# Mutating a minibinder against a zinc- or iron-chelating domain-containing protein

The target, a zinc- or iron-chelating domain-containing protein from Pseudomonadota: MGKKRNKPMERVCDGCTACCDGWVRITIDGQEAWPGHPCPHSTGSGCAIYENRPDDPCRQFWCGWMLPNSPLPDWIKPDEAKVMVLFAKLTWQSLPVDVALPVGKRIPPRALNWLKAFAEREMRPLIWAECIEENGELQKEQLLYAWGPPAFQQAVQQWQAEGRKLW

The starting minibinder: MEVEVTIYDEKNRVIERFVRKSLPEFLDELEKEVGGWYIEVKVRPDGILELETERDGEPVRIVVRPLSN

Here is the predicted structure of the unmutated complex.
Amino acid sequence: MGKKRNKPMERVCDGCTACCDGWVRITIDGQEAWPGHPCPHSTGSGCAIYENRPDDPCRQFWCGWMLPNSPLPDWIKPDEAKVMVLFAKLTWQSLPVDVALPVGKRIPPRALNWLKAFAEREMRPLIWAECIEENGELQKEQLLYAWGPPAFQQAVQQWQAEGRKLW
Amino acid sequence: MEVEVTIYDEKNRVIERFVRKSLPEFLDELEKEVGGWYIEVKVRPDGILELETERDGEPVRIVVRPLSN
């Protein structure tokens, strides 16, 4: 009896270090990582403590591209498309709200346009960031953009004014 | 809180400026104009919203600023 017809459906993190390099803001051993200020264990090509990564935040983190049955096409892998998608980080009027973070200063137009079309088609408002660069250094604060119906914009403005962590 | 809405043309000249009683009131008006389509807004930490759109086929930039009395 043939027991398996399924191909492996899992993606692998083939050399991608986007989360360890600070493109998602994280704290490890009391030290923050953010764009331009990678995790202390990042080697630029991997994690120096990969086999002993802490569960929180490292082992528990899954970017949207890596999720089982991810709707993202293969080419939106974070280190290739220069964007990391985090699905359903927020909720607005019972709709999931996704977040897209650049791997770099800004999300390239091809990827951003795809994500905006996906968001509108699936009724998933989108928030994304762009890095601010001053004197050759990326700043911890980022520019915020929102893609959704006009009523969604009030919610985003309120979240930002409250200082709410959006990712 | 009242908001001031400023509409700029492509050369950054003010073509319209008015006040609304609140951000939701303005956003409701905008909703009727765009028919529920998604819009892109830059959301500043100081509470100012900036968006680009078209008015009679011409590009415009709309800036929505909270007013304090």

The site comprised an exposed target strand (Leu143 to Gly148), the Pro149 loop, a helix beginning at Pro150, and a flank bearing Lys116, Glu120 and Trp128. The binder's third strand paired with the target strand, its first helix lay against Pro150 and Gln154, and its Tyr38 reached toward the flank. Residues numbered above 100 are the target's; all others are the binder's.

All structures and outcomes were computed, and none was tested by experiment. Each mutant was built from and compared with the best design so far, called the reference.

## 1. Pro24→Ala/Val43→Ile

Pro24, in the binder's helix, rested on Gln154. Val43 paired its backbone with Leu144 and touched Leu144, Val156 and Gln157. The modelled interface improved, and this mutant became the reference. Ala24 only grazed Gln154, while Ile43 kept the pairing and packed on Val156. A more regular helix or a better nonpolar fit may have helped, but neither mutation was tested alone.

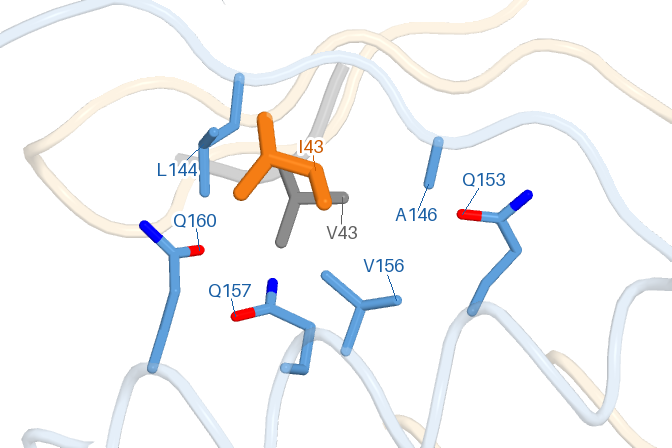
Val43→Ile near Leu144, Val156 and Gln157, with the old side chain gray, the new one orange and target residues blue. These views use one predicted model apiece and draw its polar contacts as dashes; the discussion ignores those that don't recur across predictions.

## 2. Trp37→Ser

The loop residue Trp37 made only glancing contact with Glu120 and Gly148 to Pro150. The predicted effect was positive, and Ser37 was carried forward. Serine was equally peripheral, while Ile39 lost its contacts with Gln153 and Ile43 its contact with Val156. The contacts did not explain the gain; perhaps a small polar residue suited the loop better.

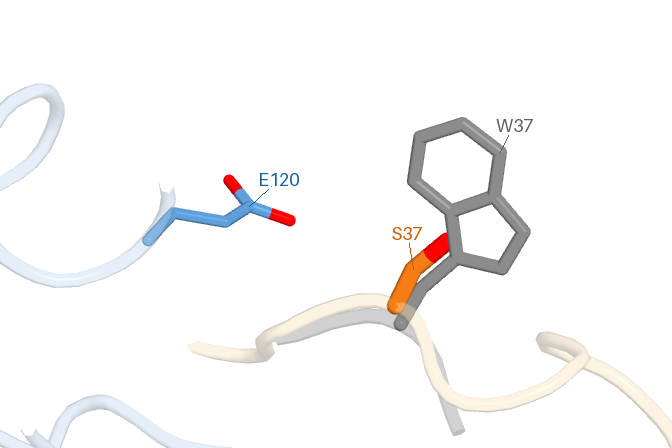
Trp37→Ser beside target Glu120.

## 3. Val41→Leu

Val41 paired its backbone with Ala146 and packed against Gln153. The mutant scored level with the reference and was not kept. Leucine preserved both interactions and added packing on Ala146, suggesting room for a larger side chain but little reward for it.

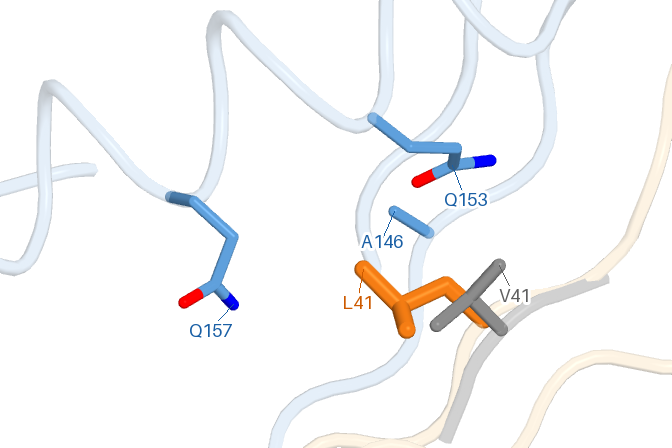
Val41→Leu among target Ala146, Gln153 and Gln157.

## 4. Ala24→Glu

Ala24 scarcely reached Gln154. The predicted effect was neutral, so alanine stayed. Glutamate did pack against Gln154, but a flexible side chain at the rim probably contributed little.

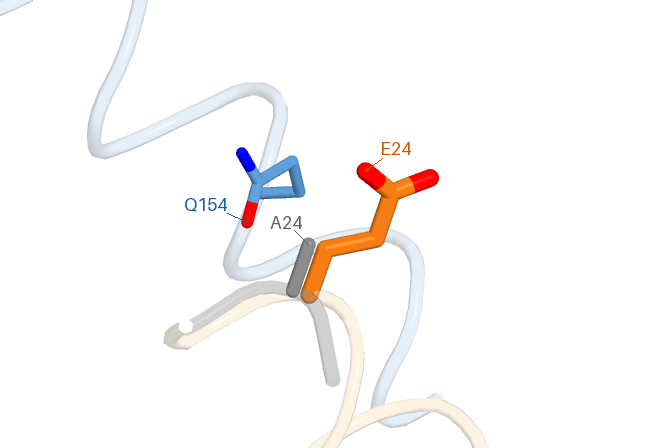
Ala24→Glu beside target Gln154.

## 5. Glu40→Ile

Glu40 formed a salt bridge with Lys116 and lay across Trp128, Tyr145 and Trp147. The modelled interface deteriorated, and the mutation was dropped. Isoleucine retained the aromatic contacts but could not pair with lysine, which pointed to the charge as the valuable feature.

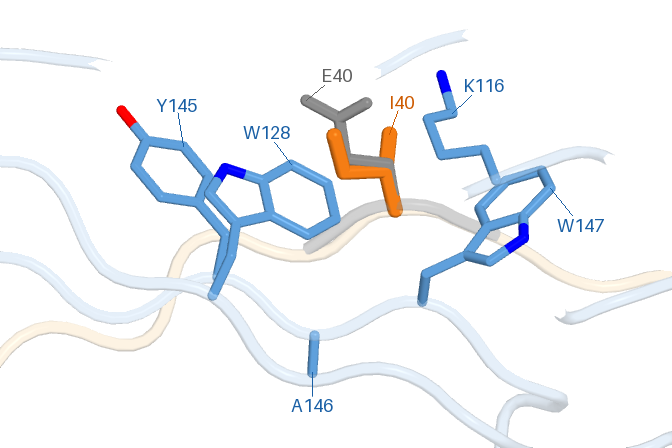
Glu40→Ile with target Lys116, Trp128, Tyr145 and Trp147.

## 6. Glu31→Asp/Glu40→Ile

Glu31 packed on Pro150 and hydrogen-bonded to the backbone of Ala151, while Glu40 bridged to Lys116. The pair was predicted to be severely damaging and was discarded. Asp31 kept only the Pro150 contact, and Ile40 lost both the salt bridge and Tyr145. The drop exceeded that for Ile40 alone, so losing both polar links may have compounded the harm.

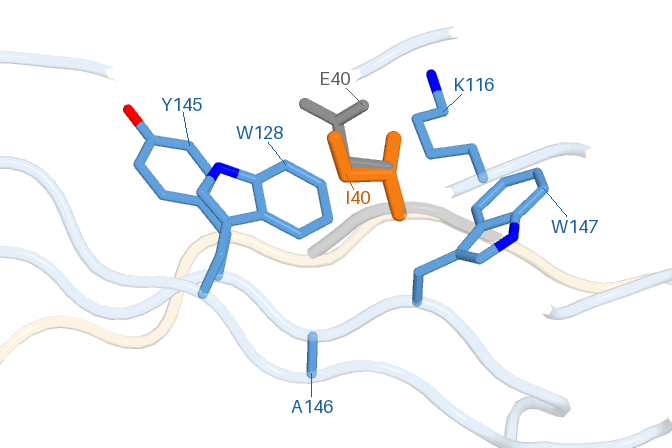
Glu40→Ile in the double mutant, near target Lys116, Trp128 and Trp147.

## 7. Asp28→Thr

Asp28, on the binder's helix, just brushed Gln154. The mutation was predicted to be tolerated, without displacing the reference. Threonine made no lasting target contact, consistent with a marginal position.

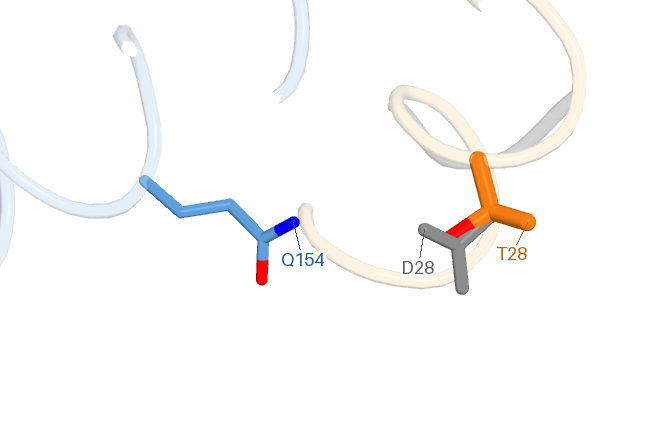
Asp28→Thr near target Gln154.

## 8. Tyr38→Trp

Tyr38 nestled against Glu120, Trp147, Gly148 and Pro149, its backbone hydrogen-bonded to Glu120. The modelled interface was essentially as good as before, and tyrosine was retained. Tryptophan spread onto Ala119, Met123, Arg124 and Pro125 but lacked the hydrogen bond, a loss that may have offset the wider coverage.

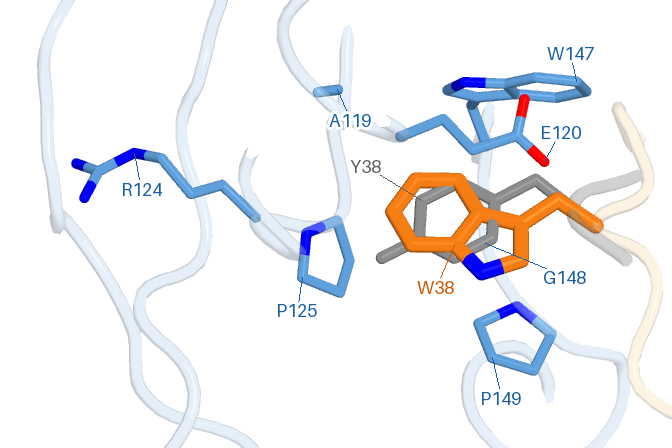
Tyr38→Trp among target Ala119, Glu120, Pro125 and Trp147.

## 9. Ser37→Gln

Ser37 skimmed Glu120 and the segment from Gly148 to Pro150. The mutant scored about the same, leaving the reference unchanged. Glutamine also stayed at the fringe, where either polar residue apparently sufficed.

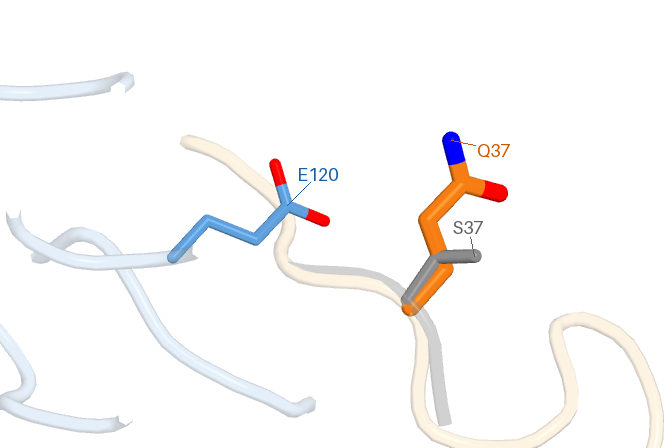
Ser37→Gln beside target Glu120.

## 10. Ile39→Arg/Glu40→Lys

Ile39 paired its backbone with Gly148 and packed on Pro150, next to the Glu40–Lys116 salt bridge. The predicted effect was strongly negative, and neither mutation was kept. Strand pairing survived, but the salt bridge vanished, and Pro150 lost contact with binder positions 30, 34 and 39. Repulsion between Lys40 and Lys116 and a disrupted nonpolar cluster were both plausible causes.

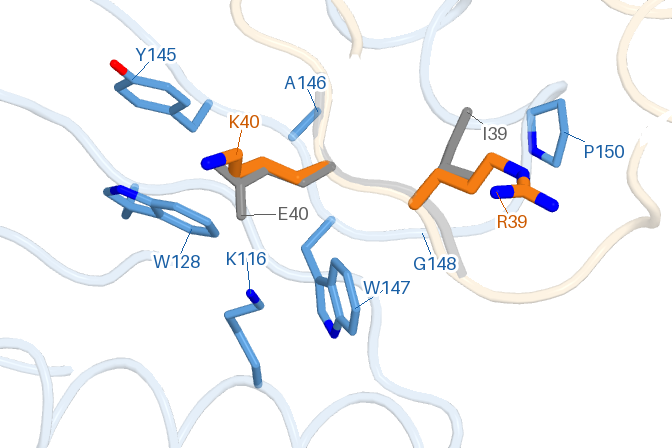
Ile39→Arg/Glu40→Lys with target Lys116, Trp147, Gly148 and Pro150.

## 11. Tyr38→Asp

The ring of Tyr38 occupied the space between Glu120 and the Trp147–Pro149 segment. The mutant scored far below the reference and was rejected. It could not be placed on the target with confidence, so its contacts were unknown. Aspartate presumably left the hollow unfilled and brought negative charge close to Glu120.

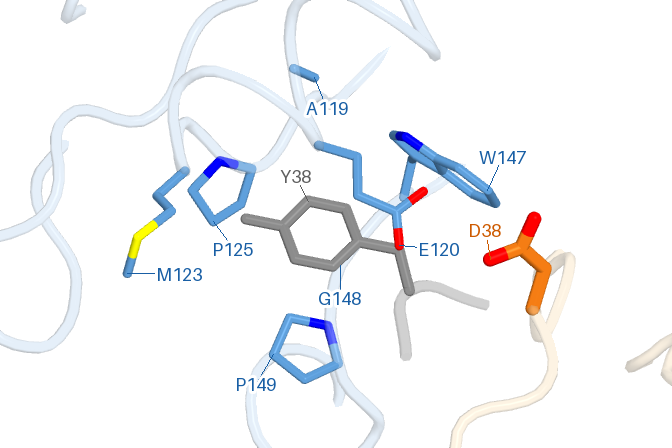
Tyr38→Asp, laid onto the reference pose, near target Glu120, Trp147 and Pro149.

## 12. Glu31→Phe

Glu31 touched Pro150 and accepted a hydrogen bond from the Ala151 backbone. Its replacement was predicted to be tolerated but was not adopted. Phenylalanine kept the Pro150 contact without the hydrogen bond, so that bond was either dispensable or compensated by the ring.

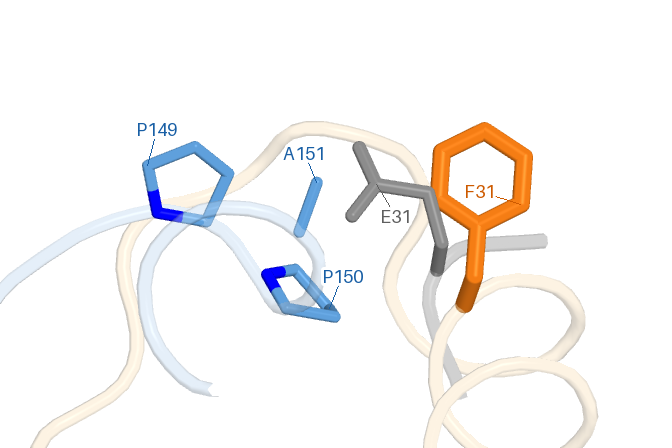
Glu31→Phe beside target Pro149, Pro150 and Ala151.

## 13. Ala24→Ser

Ala24 sat almost out of reach of Gln154. The predicted effect was negligible, and the reference stood. Serine hydrogen-bonded to Gln154, but an exposed bond competes with water and probably offered little net benefit.

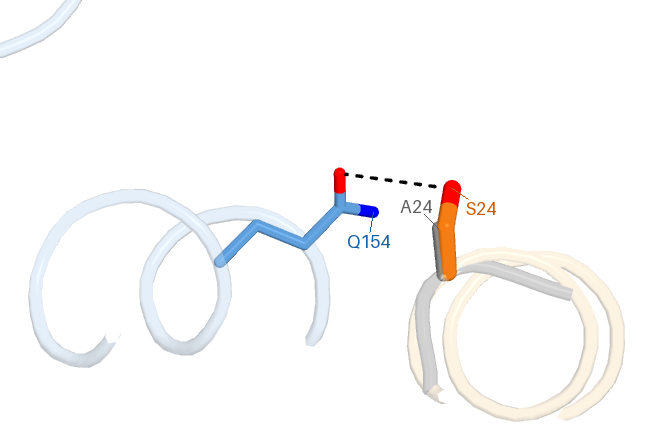
Ala24→Ser beside target Gln154.

## 14. Leu27→Pro

Leu27 projected from the binder's helix onto Gln153 and Gln154. The modelled interface deteriorated sharply, and leucine remained. Proline touched Pro150, Ala151 and Gln154, while Glu31 lost its hydrogen bond. Lacking a backbone amide hydrogen, proline likely distorted the helix.

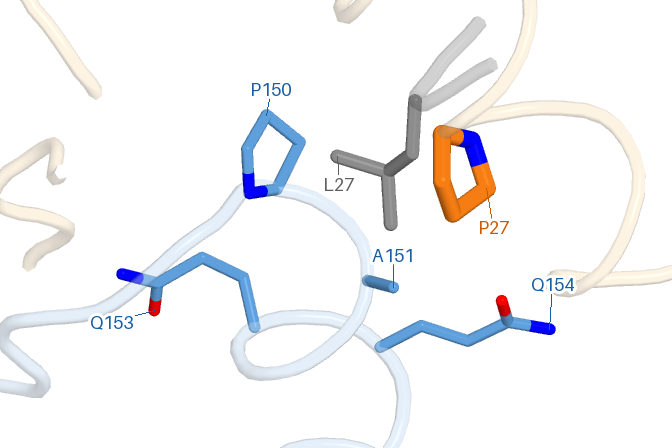
Leu27→Pro facing target Pro150, Ala151, Gln153 and Gln154.

## 15. Ala24→Asn/Ile39→Ser

Ala24 lightly touched Gln154, and Ile39 rested on Pro150 while pairing with Gly148. The mutant scored below the reference and was set aside. Asn24 packed on Gln154; Ser39 kept the pairing and made a backbone hydrogen bond to Gln153, but left Pro150. Because position 24 had accepted other polar residues, losing isoleucine was the likelier cause, though it was not isolated.

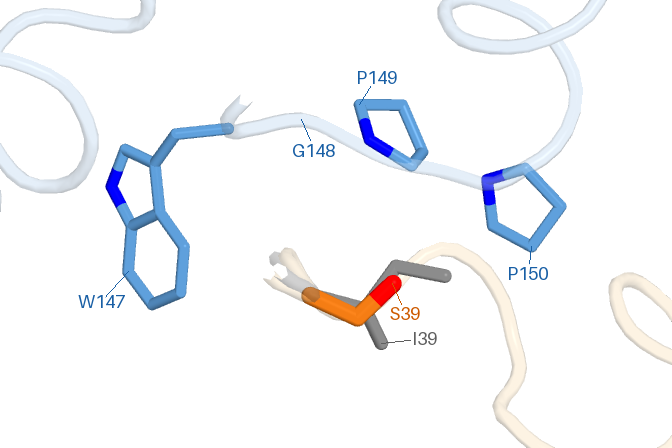
Ile39→Ser near target Trp147, Gly148 and Pro150.

## 16. Leu51→Ile

Leu51, in the binder's fourth strand, had no persistent target contact. The mutation was predicted to be advantageous and entered the reference. Isoleucine also stayed clear of the target, but Leu27 gained contact with Pro150 and Pro45 lost contact with Glu141. The same Leu27 contact had appeared in neutral mutants, so it was an insufficient explanation. A β-branched residue may have steadied the sheet.

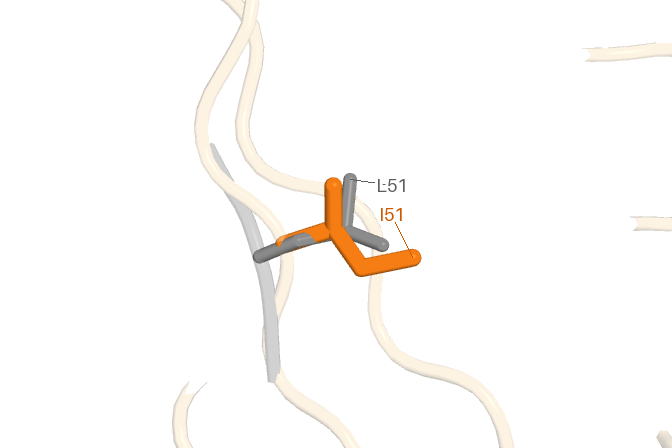
Leu51→Ile, with no target residue close enough to be drawn.

## 17. Glu31→Asp

Glu31 still packed on Pro150 and bonded to the Ala151 backbone. This mutant scored on a par with the reference, which kept glutamate. Aspartate held Pro150 but lost the hydrogen bond. The severe result in mutant 6 therefore probably depended on the accompanying Ile40, although the reference had since changed.

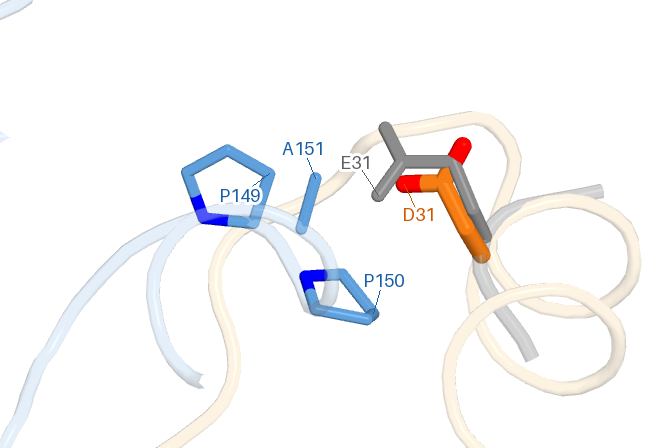
Glu31→Asp beside target Pro149, Pro150 and Ala151.

## 18. Ala24→Val/Lys42→Leu

Ala24 bordered Gln154, and Lys42 lay over Leu143 and Tyr145. The pair was predicted to make no appreciable difference and was not carried forward. Val24 packed on Gln154, and Leu42 kept both of lysine's partners, suggesting that the hydrocarbon chain of lysine mattered more than its charge.

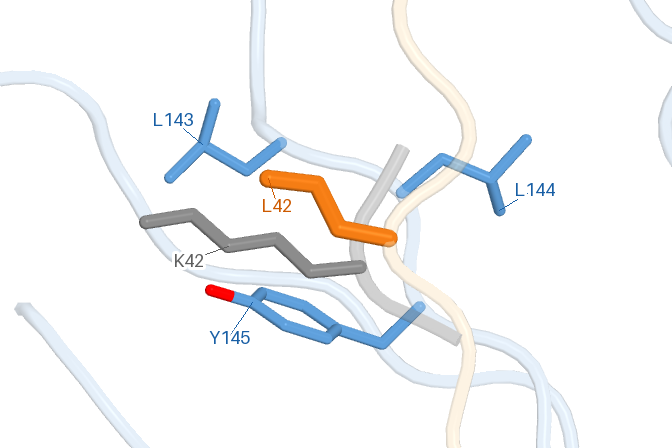
Lys42→Leu over target Leu143, Leu144 and Tyr145.

## 19. Glu31→Ile

Glu31 met the start of the target helix at Pro150 and Ala151. The predicted effect was negative, so the reference was unchanged. Isoleucine packed on both residues, but Leu27 lost Pro150 and Gln153, and Tyr38 lost its hydrogen bond to Glu120. Phenylalanine and aspartate had given up the Ala151 bond harmlessly, so the fault may have been a β-branched side chain shifting the helix.

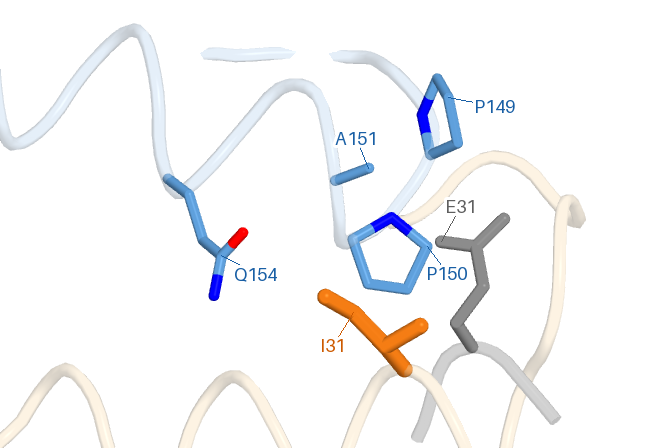
Glu31→Ile near target Pro150, Ala151 and Gln154.

## The resulting design

The best design was mutant 16: MEVEVTIYDEKNRVIERFVRKSLAEFLDELEKEVGGSYIEVKIRPDGILEIETERDGEPVRIVVRPLSN

It carried Pro24→Ala/Trp37→Ser/Val43→Ile/Leu51→Ile and scored far above the start, with a confidently predicted interface. Of these mutations, only Ile43 packed directly against the target.

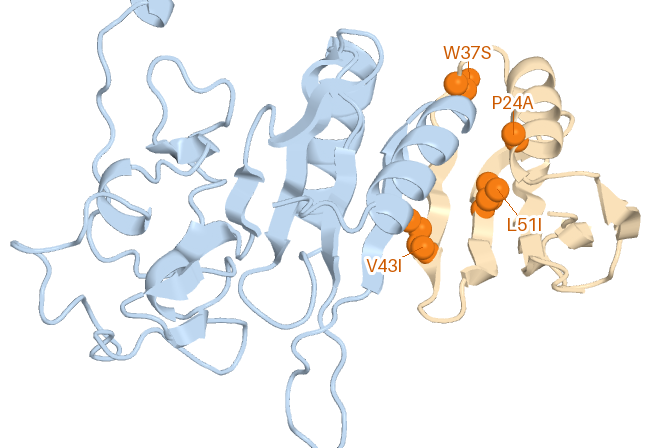
The final complex, with the target pale blue, the binder pale orange and side chains differing from the start as orange spheres.

## What the predictions favored

The interface rested on a binder strand whose positions 39, 41 and 43 paired with target Gly148, Ala146 and Leu144, with aliphatic side chains at each. The predictions favored an aromatic residue at 38, tyrosine or tryptophan, and glutamate at 40 opposite Lys116. Target Pro150 was best covered by binder Leu27, Leu30, Val34 and Ile39, with Glu31 alongside. Position 42 appeared to need only a chain able to lie over Leu143 and Tyr145.

At the margins, positions 24 and 28 were permissive, and extra contacts from 24 to Gln154 brought no predicted gain. Serine or glutamine was preferable to tryptophan at 37, and isoleucine to leucine at 51.

The predictions argued against aspartate at 38, loss of the acid at 40, proline at 27 and isoleucine at 31. Polar residues at 39 and lysine at 40 also appeared unfavorable, though only double mutants tested them.